# Reading a minibinder's interface with a DUF5615 protein

The target is a bacterial DUF5615 domain-containing protein, possibly just one domain of it. Its binding site spans strands, helices and loops, mixing nonpolar patches with charged side chains.

Target sequence: MLILFDHSTPAPLASFLTGHMVTKAKDRGWDRLTNGDLLAEAERAGFDVLLTADNNMRYQQNLTGRRLALVVLSTPQWPRVRLHVERIAAVVNAVTPGSYVEVDIPF

Starting minibinder, 74 residues: QGLETRKKRYVRIFRPQLEAIKKELPPQIYESVKRNIERLAKAKSPPEIRFLVRELRLTMAQIREHIRAARAAQ

Backbone model:
């Protein structure tokens, strides 16, 4: 799938998402968009998944009519995220168009 | 007006480029890019056409780099 990372998503996670292609929002000049505008731009550009650690994205849960899936990590901290990369990859592999998934990463 | 002709030209470039590398791509990446090329083919508004051409150029460049890196790892 074509996956977009926002500014909050730890960049090292990309190497554990085998079989996908990761783009960073900053590399498209989208790093200053509001959450709603980022979702709209990602959908328009033809991304399949927006992967974020910004908890405010949960207010964007209504993806009705969109193909873009939204996956929200509960923390941006790589040392914690690193311990769960296999579970995160499994969630990403299982998403369907317009799905919304929160991934709780415990301490 | 010439934008429809340019759109058709880009579609004629992107489709063969994607098909030539299909076997080197994960199926879900191939299907996603194919869908986006078909979105370009159906696009009618000039801003949408310009946007999709730019995005597909960037995606194809990223794919070429990915394949180059994978070949080098062999």
């Amino acid at each position: 799938m074509l996956i977009l990372f926002d500014h909050s998503t730890p960049a090292p996670l990309a190497s554990f998402l085998t079989g996908h292609m990761v783009t960073k929002a900053k590399d498209r000049g989208w790093d200053r968009l509001t959450n709603g505008d980022l979702l709209a731009e990602a959908e328009r550009a033809g991304f399949d998944v927006l992967l974020t650690a910004d908890n405010n994205m949960r207010y964007q849960q209504n993806l009705t009519g969109r193909r873009l899936a939204l996956v929200v990590l509960s923390t941006p901290q790589w040392p914690r995220v690193r311990l769960h990369v296999e579970r995160i990859a499994a969630v990403v592999n299982a998403v369907t168009p317009g799905s919304y998934v929160e991934v709780d990463i415990p301490f | 007006q010439g934008l429809e002709t340019r759109k058709k030209r880009y579609v004629r470039i992107f489709r063969p480029q994607l098909e030539a590398i299909k076997k080197e791509l994960p199926p879900q990446i191939y299907e996603s890019v194919k869908r986006n090329i078909e979105r370009l083919a159906k696009a009618k508004s000039p801003p949408e056409i310009r946007f999709l051409v730019r995005e597909l150029r960037l995606t194809m460049a990223q794919i070429r780099e990915h394949i180059r890196a994978a070949r080098a790892a062999q």

The binder's second helix lies against target Met1, Leu2, Gly46 and Asp48. Its third helix runs from target Glu41, Arg44 and Ala45 past Trp30 and Arg28 to Met21. Every structure and every shift in binding described here is a computed prediction that no measurement has checked. Each round mutates the current lead, the best design so far, beginning with the starting sequence.

## The target helix bearing Glu41 and Arg44

Round 1. Does a binder with lysine in place of Phe51 hold the target more tightly?

Result: Seemingly not; its predicted grip stays similar, and the mutation is dropped. Binder Phe51, on the third helix, rests against target Glu41, Arg44 and Ala45. Lysine still touches the latter two and forms a salt bridge with Glu41. Binder Arg39 gains contacts with target Glu43 and Arg44, while binder Glu55 stops packing against target Arg28. The gains and losses may roughly cancel.

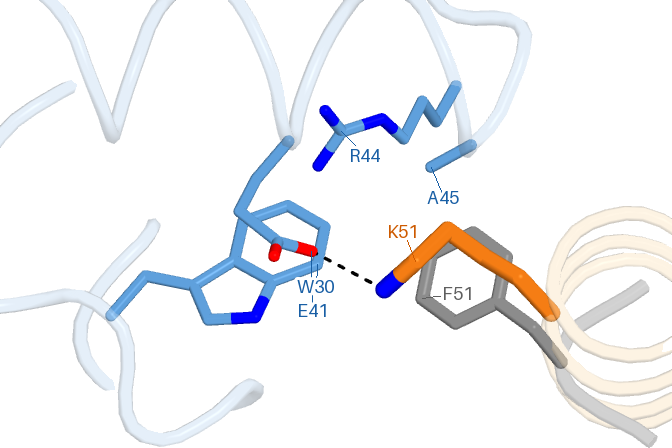
Lysine in place of binder Phe51, with the old side chain gray, the new one orange, and target Trp30, Glu41, Arg44 and Ala45 blue. Dashes in these pictures mark polar contacts in a single prediction; the text counts only contacts that most of the models share.

Round 2. What do you think: do lysine in place of Arg35 and tryptophan in place of Phe51 leave the target more firmly bound?

Result: No, far less firmly, by prediction. On the second helix, binder Lys35 still touches target Arg67 but lacks arginine's salt bridge to target Asp48. Tryptophan keeps target Glu41 and Arg44 but loses Ala45. A new hydrogen bond from binder Asn36 to target Arg67 apparently cannot compensate, and either mutation could be responsible.

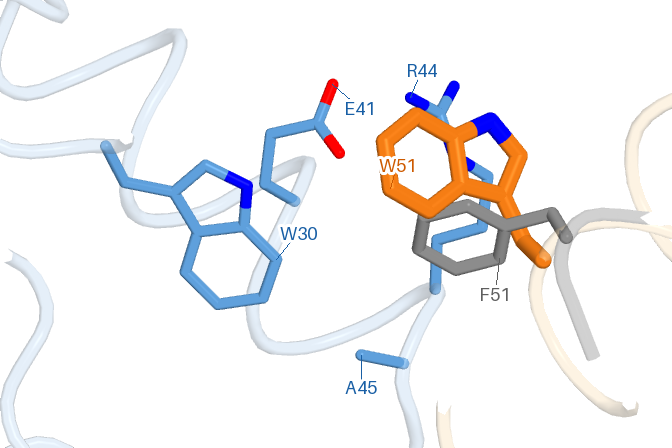
Tryptophan in place of binder Phe51, beside target Trp30, Glu41, Arg44 and Ala45.

## Around target Arg28 and Trp30

Round 3. A quick question: does glutamate in place of Leu58 improve binding?

Result: No, predicted binding is worse. Both side chains lie against target Arg28 from the third helix, and the glutamate forms no salt bridge with it. The contacts do not explain the loss, though leucine may better suit the arginine's hydrocarbon stem.

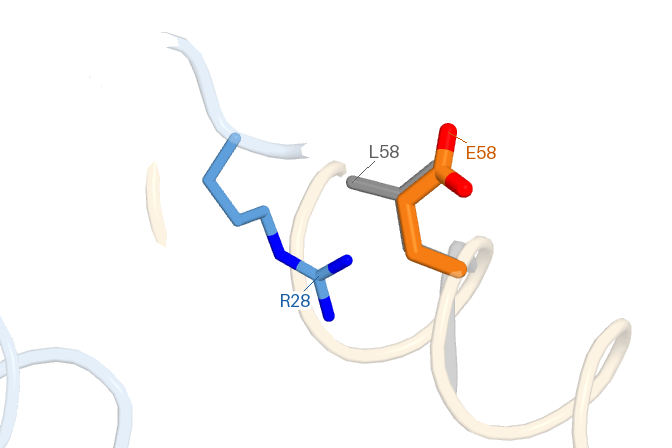
Glutamate in place of binder Leu58, beside target Arg28.

Round 4. Suppose a binder must at least equal the current lead. Does lysine in place of Glu55 clear that bar?

Result: No, it is predicted to fall far short. Binder Glu55, on the third helix, touches target Arg28, Trp30 and Ala45 and forms a salt bridge with the arginine. With lysine the binder sits differently, and the new side chain pairs with target Asp48 instead. Repulsion from target Arg28 plausibly upsets the original arrangement.

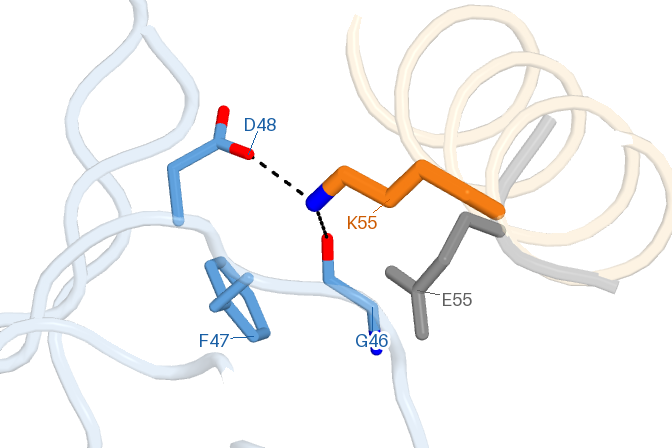
Lysine in place of binder Glu55, with the old binder laid onto the new pose near target Gly46, Phe47 and Asp48.

Round 5. With methionine in place of Glu55 and leucine in place of Ile63, does the binder hold on more tightly?

Result: Seemingly yes; predicted binding improves, and this variant becomes the current lead. Binder Met55 gives up the contact and salt bridge with target Arg28 but stays against target Trp30 and Ala45. Farther along the third helix, leucine touches target Met21 as isoleucine does. Methionine may suit its nonpolar neighbours better than a charge would, but the two mutations cannot be credited separately.

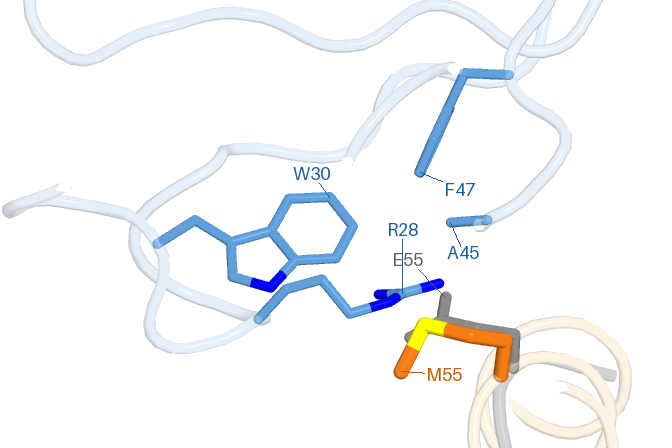
Methionine in place of binder Glu55, beside target Arg28, Trp30, Ala45 and Phe47.

## From target Leu2 and Asp48 across to Glu41

Round 6. Would you expect histidine in place of Ser32 and leucine in place of Thr59 to secure the target more firmly?

Result: No, much less firmly in the prediction, which yields no reliable bound arrangement. In the current lead, Ser32 on the second helix nestles against target Leu2 and hydrogen-bonds to target Asp48. Binder Thr59, on the third, only grazes target Met21 and Arg28. Histidine may be too bulky for the serine's niche, although the leucine could also contribute.

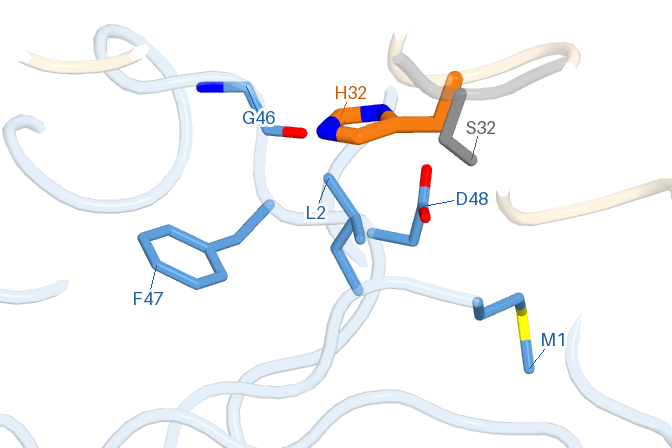
Histidine in place of binder Ser32, laid onto the earlier design's pose near target Met1, Leu2 and Asp48.

Round 7. Does glutamate in place of Phe51 make for better binding?

Result: No, computed binding is far worse. The glutamate forms a salt bridge with target Arg28 and still touches target Arg44, but it leaves Ala45 and sits near the target's negative Glu41. Despite some new contacts elsewhere, binder Gln28, Ile29 and Val33 lose interactions with target Gly19, Met21 and Leu2, respectively. Since lysine is tolerated here in the starting design, charge repulsion is a likelier cause than simply losing the ring.

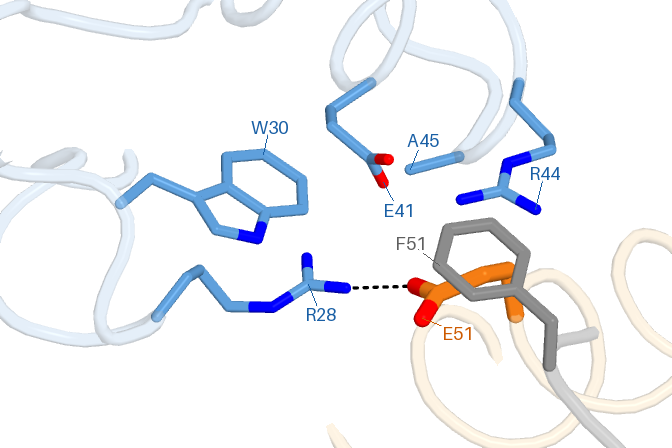
Glutamate in place of binder Phe51, beside target Arg28, Glu41, Arg44 and Ala45.

Round 8. Is a binder with tyrosine in place of Phe51 and phenylalanine in place of Leu63 at least as good as the current lead?

Result: No, its predicted binding falls far below that standard. Tyrosine preserves the ring's contacts and adds hydrogen bonds to the side chain and backbone of target Glu41. Binder Phe63 keeps the contact with target Met21, which binder His66 now touches too. These apparent gains leave the outcome unexplained.

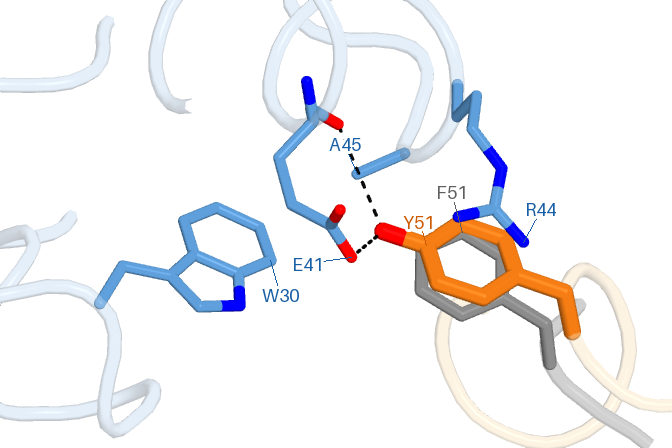
Tyrosine in place of binder Phe51, beside target Trp30, Glu41, Arg44 and Ala45.

Round 9. Does the grip tighten with lysine in place of Arg35 and glutamate in place of Phe51?

Result: Seemingly not; the modelled grip loosens greatly, and the binder's placement becomes uncertain. The mutations remove the arginine that pairs with target Asp48 and the ring that lies on target Glu41. The glutamate is already very damaging alone, so this says little about the lysine.

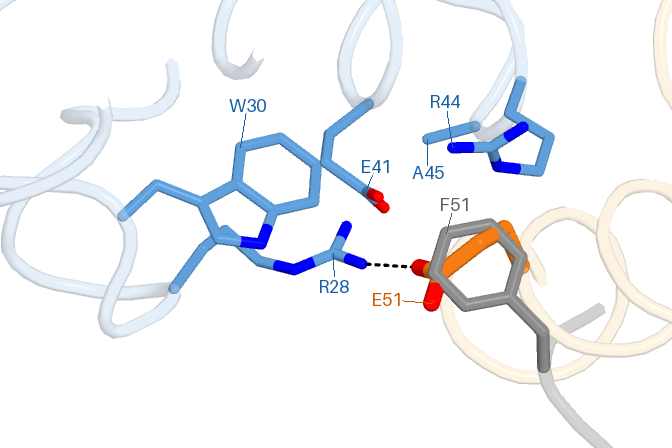
Glutamate in place of binder Phe51, with target Arg28, Trp30, Glu41 and Arg44.

Round 10. What is your guess for tryptophan in place of Phe51 with glutamine in place of Thr59: is the target held more firmly?

Result: No, the predicted hold is far weaker, with no trustworthy structure from which to read contacts. Both mutations add bulk, one against the target's Glu41 helix and one where threonine skims target Met21 and Arg28. Tryptophan again accompanies a steep drop, which suggests a poor fit without isolating it.

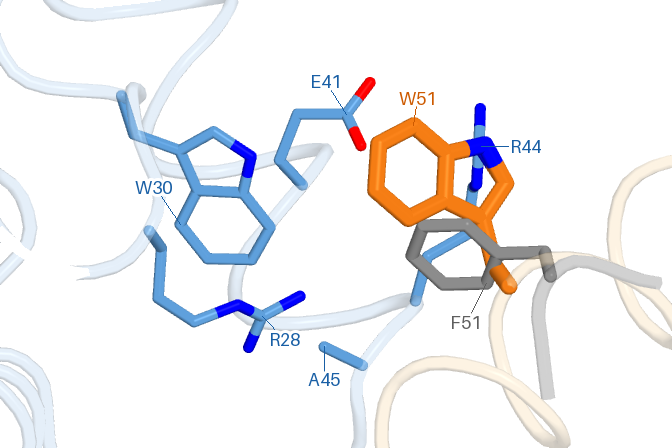
Tryptophan in place of binder Phe51, with target Arg28, Trp30, Glu41 and Arg44.

Round 11. Briefly, do alanine in place of Ser32 and tyrosine in place of the binder's Glu48 improve binding?

Result: No, predicted binding is much worse, and no dependable complex emerges. Alanine lacks the hydroxyl that bonds to target Asp48, whereas binder Glu48, on the third helix, has no lasting target contact to lose. That casts suspicion on the alanine, though the tyrosine might disturb the binder itself.

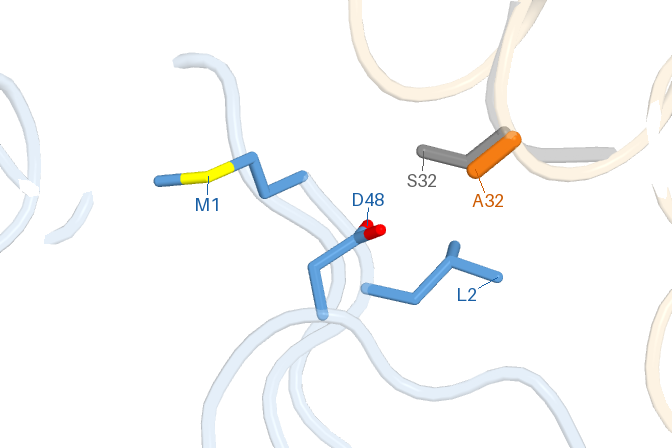
Alanine in place of binder Ser32, laid onto the earlier design's pose near target Met1, Leu2 and Asp48.

Round 12. With the current lead as the bar, does tyrosine in place of both Phe51 and Leu63 clear it?

Result: No, it misses by a wide predicted margin, and how it would sit is unresolved. Nonpolar side chains facing target Ala45 and Met21 give way to larger ones bearing hydroxyls. Crowding, or the cost of burying a polar group, could matter at either position.

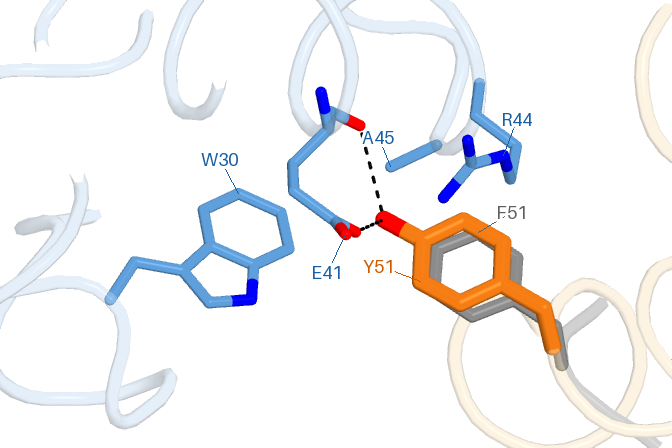
Tyrosine in place of binder Phe51, with target Trp30, Glu41, Arg44 and Ala45.

## The target's Thr23 strand and Gly46 loop

Round 13. Does a binder with glutamate in place of Gln62 cling more tightly?

Result: Seemingly yes; its computed binding is better, and it becomes the current lead. Binder Gln62, on the third helix, touches target Met21 and hydrogen-bonds to target Thr23 and the Val22 backbone. Glutamate loses the backbone bond, keeps the rest, packs against Thr23 and adds a salt bridge to target Arg28. Binder Thr59 also gains a hydrogen bond to that arginine, and this polar network probably explains the improvement.

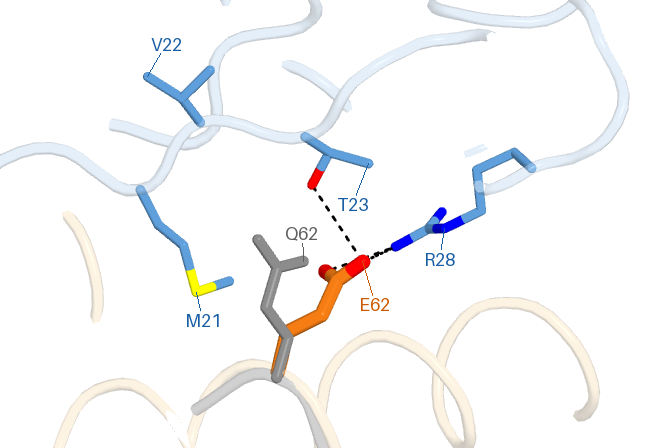
Glutamate in place of binder Gln62, beside target Met21, Val22, Thr23 and Arg28.

Round 14. How would you judge tryptophan in place of Asn36 with glutamine in place of Phe51: is the target bound more firmly?

Result: No, far less firmly according to the prediction, which cannot place the binder with confidence. Binder Asn36, on the second helix, lies against target Gly46 and hydrogen-bonds to its backbone. Tryptophan may not fit so close to the main chain, while glutamine removes the binder's ring from target Ala45. Either could do the damage.

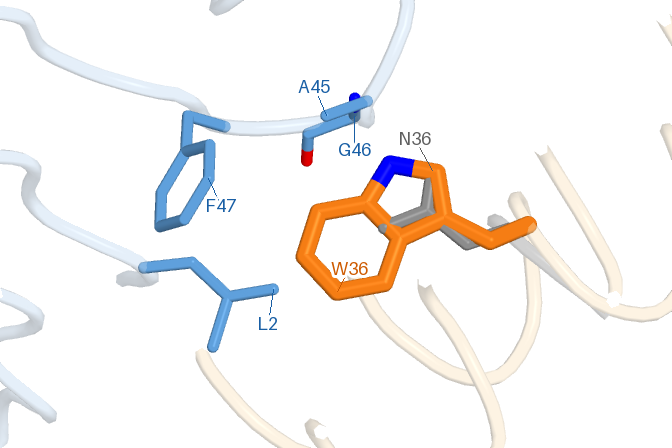
Tryptophan in place of binder Asn36, laid onto the earlier design's pose near target Leu2, Ala45, Gly46 and Phe47.

## Target Met21 and the surfaces on either side

Round 15. Do glutamate in place of Met55 and alanine in place of Leu63 leave the binder at least level with the current lead?

Result: Yes, predicted binding roughly matches, and the current lead stays. Binder Met55 by now touches target Arg28 as well as Trp30 and Ala45. Glutamate keeps the latter two and restores the salt bridge to Arg28, while binder Thr59 loses its bond to that arginine. Alanine scarcely reaches target Met21. Both positions may be fairly tolerant, or the mutations may offset each other.

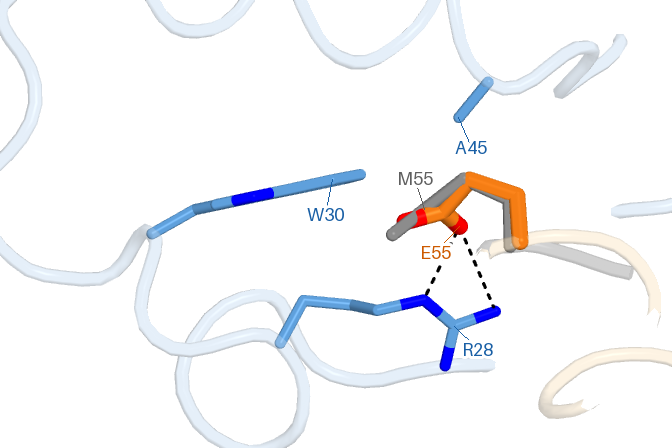
Glutamate in place of binder Met55, beside target Arg28, Trp30 and Ala45.

Round 16. With lysine in place of the binder's Gln28 and phenylalanine in place of His66, is the hold tighter?

Result: Seemingly yes; predicted binding improves, and both mutations are kept. On the second helix, lysine retains glutamine's contact with target Met1 and adds a hydrogen bond to the backbone of target Asn93. On the third, histidine only brushes target His20, whereas phenylalanine settles against target Met21. Longer reach and nonpolar packing could each help, but their shares are unknown.

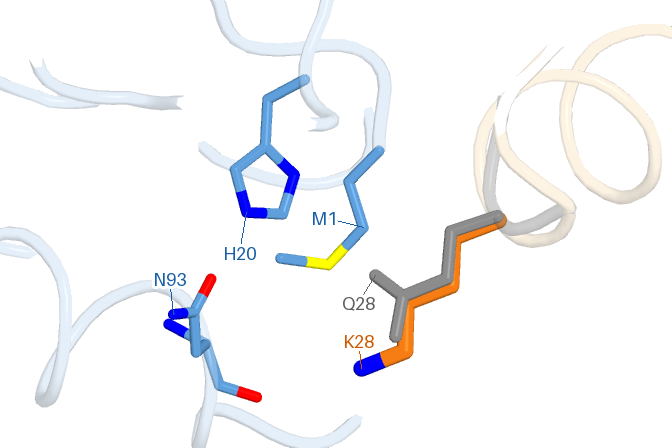
Lysine in place of binder Gln28, beside target Met1, His20 and Asn93.

## The whole interface

The best design overall comes from round 16 and carries the new residues Lys28, Met55, Glu62, Leu63 and Phe66. It is predicted to bind far better than the starting design, with a confidently modelled interface.

Final sequence: QGLETRKKRYVRIFRPQLEAIKKELPPKIYESVKRNIERLAKAKSPPEIRFLVRMLRLTMAELREFIRAARAAQ

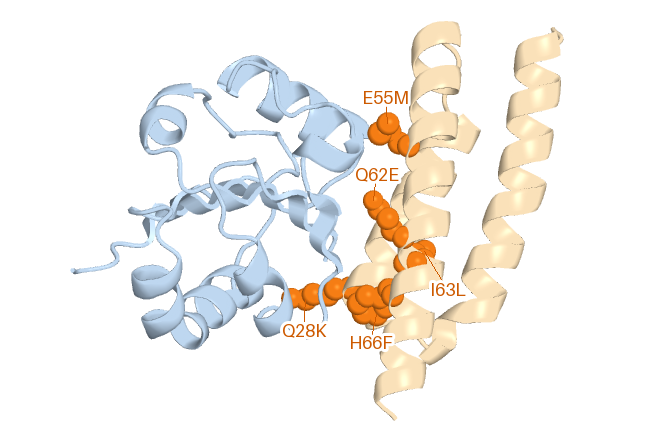
The final complex, with the target pale blue, the binder pale orange and side chains that differ from the start as orange spheres.

So what does this target want? On the binder's second helix, the predictions favor keeping a small hydrogen-bonding serine at 32 and arginine at 35 for target Asp48, with asparagine at 36 for the target's Gly46 backbone. Lysine suits binder position 28. All of that evidence comes from paired mutations.

On the third helix, they favor phenylalanine at 51, with lysine tolerated, methionine or glutamate at 55 over target Trp30, and leucine at 58. Glutamate at 62, engaging target Thr23 and Arg28, is the one gain traced to a single mutation. Nonpolar leucine at 63 and phenylalanine at 66 cover target Met21.

The predictions disfavor like charges facing each other, as with glutamate at binder position 51 or lysine at 55. They also disfavor glutamate at 58, so an opposite charge nearby is not enough. Less certainly, since each comes with a second mutation, they argue against tryptophan, tyrosine or glutamine at 51, larger residues at 59 and aromatic rings at 63.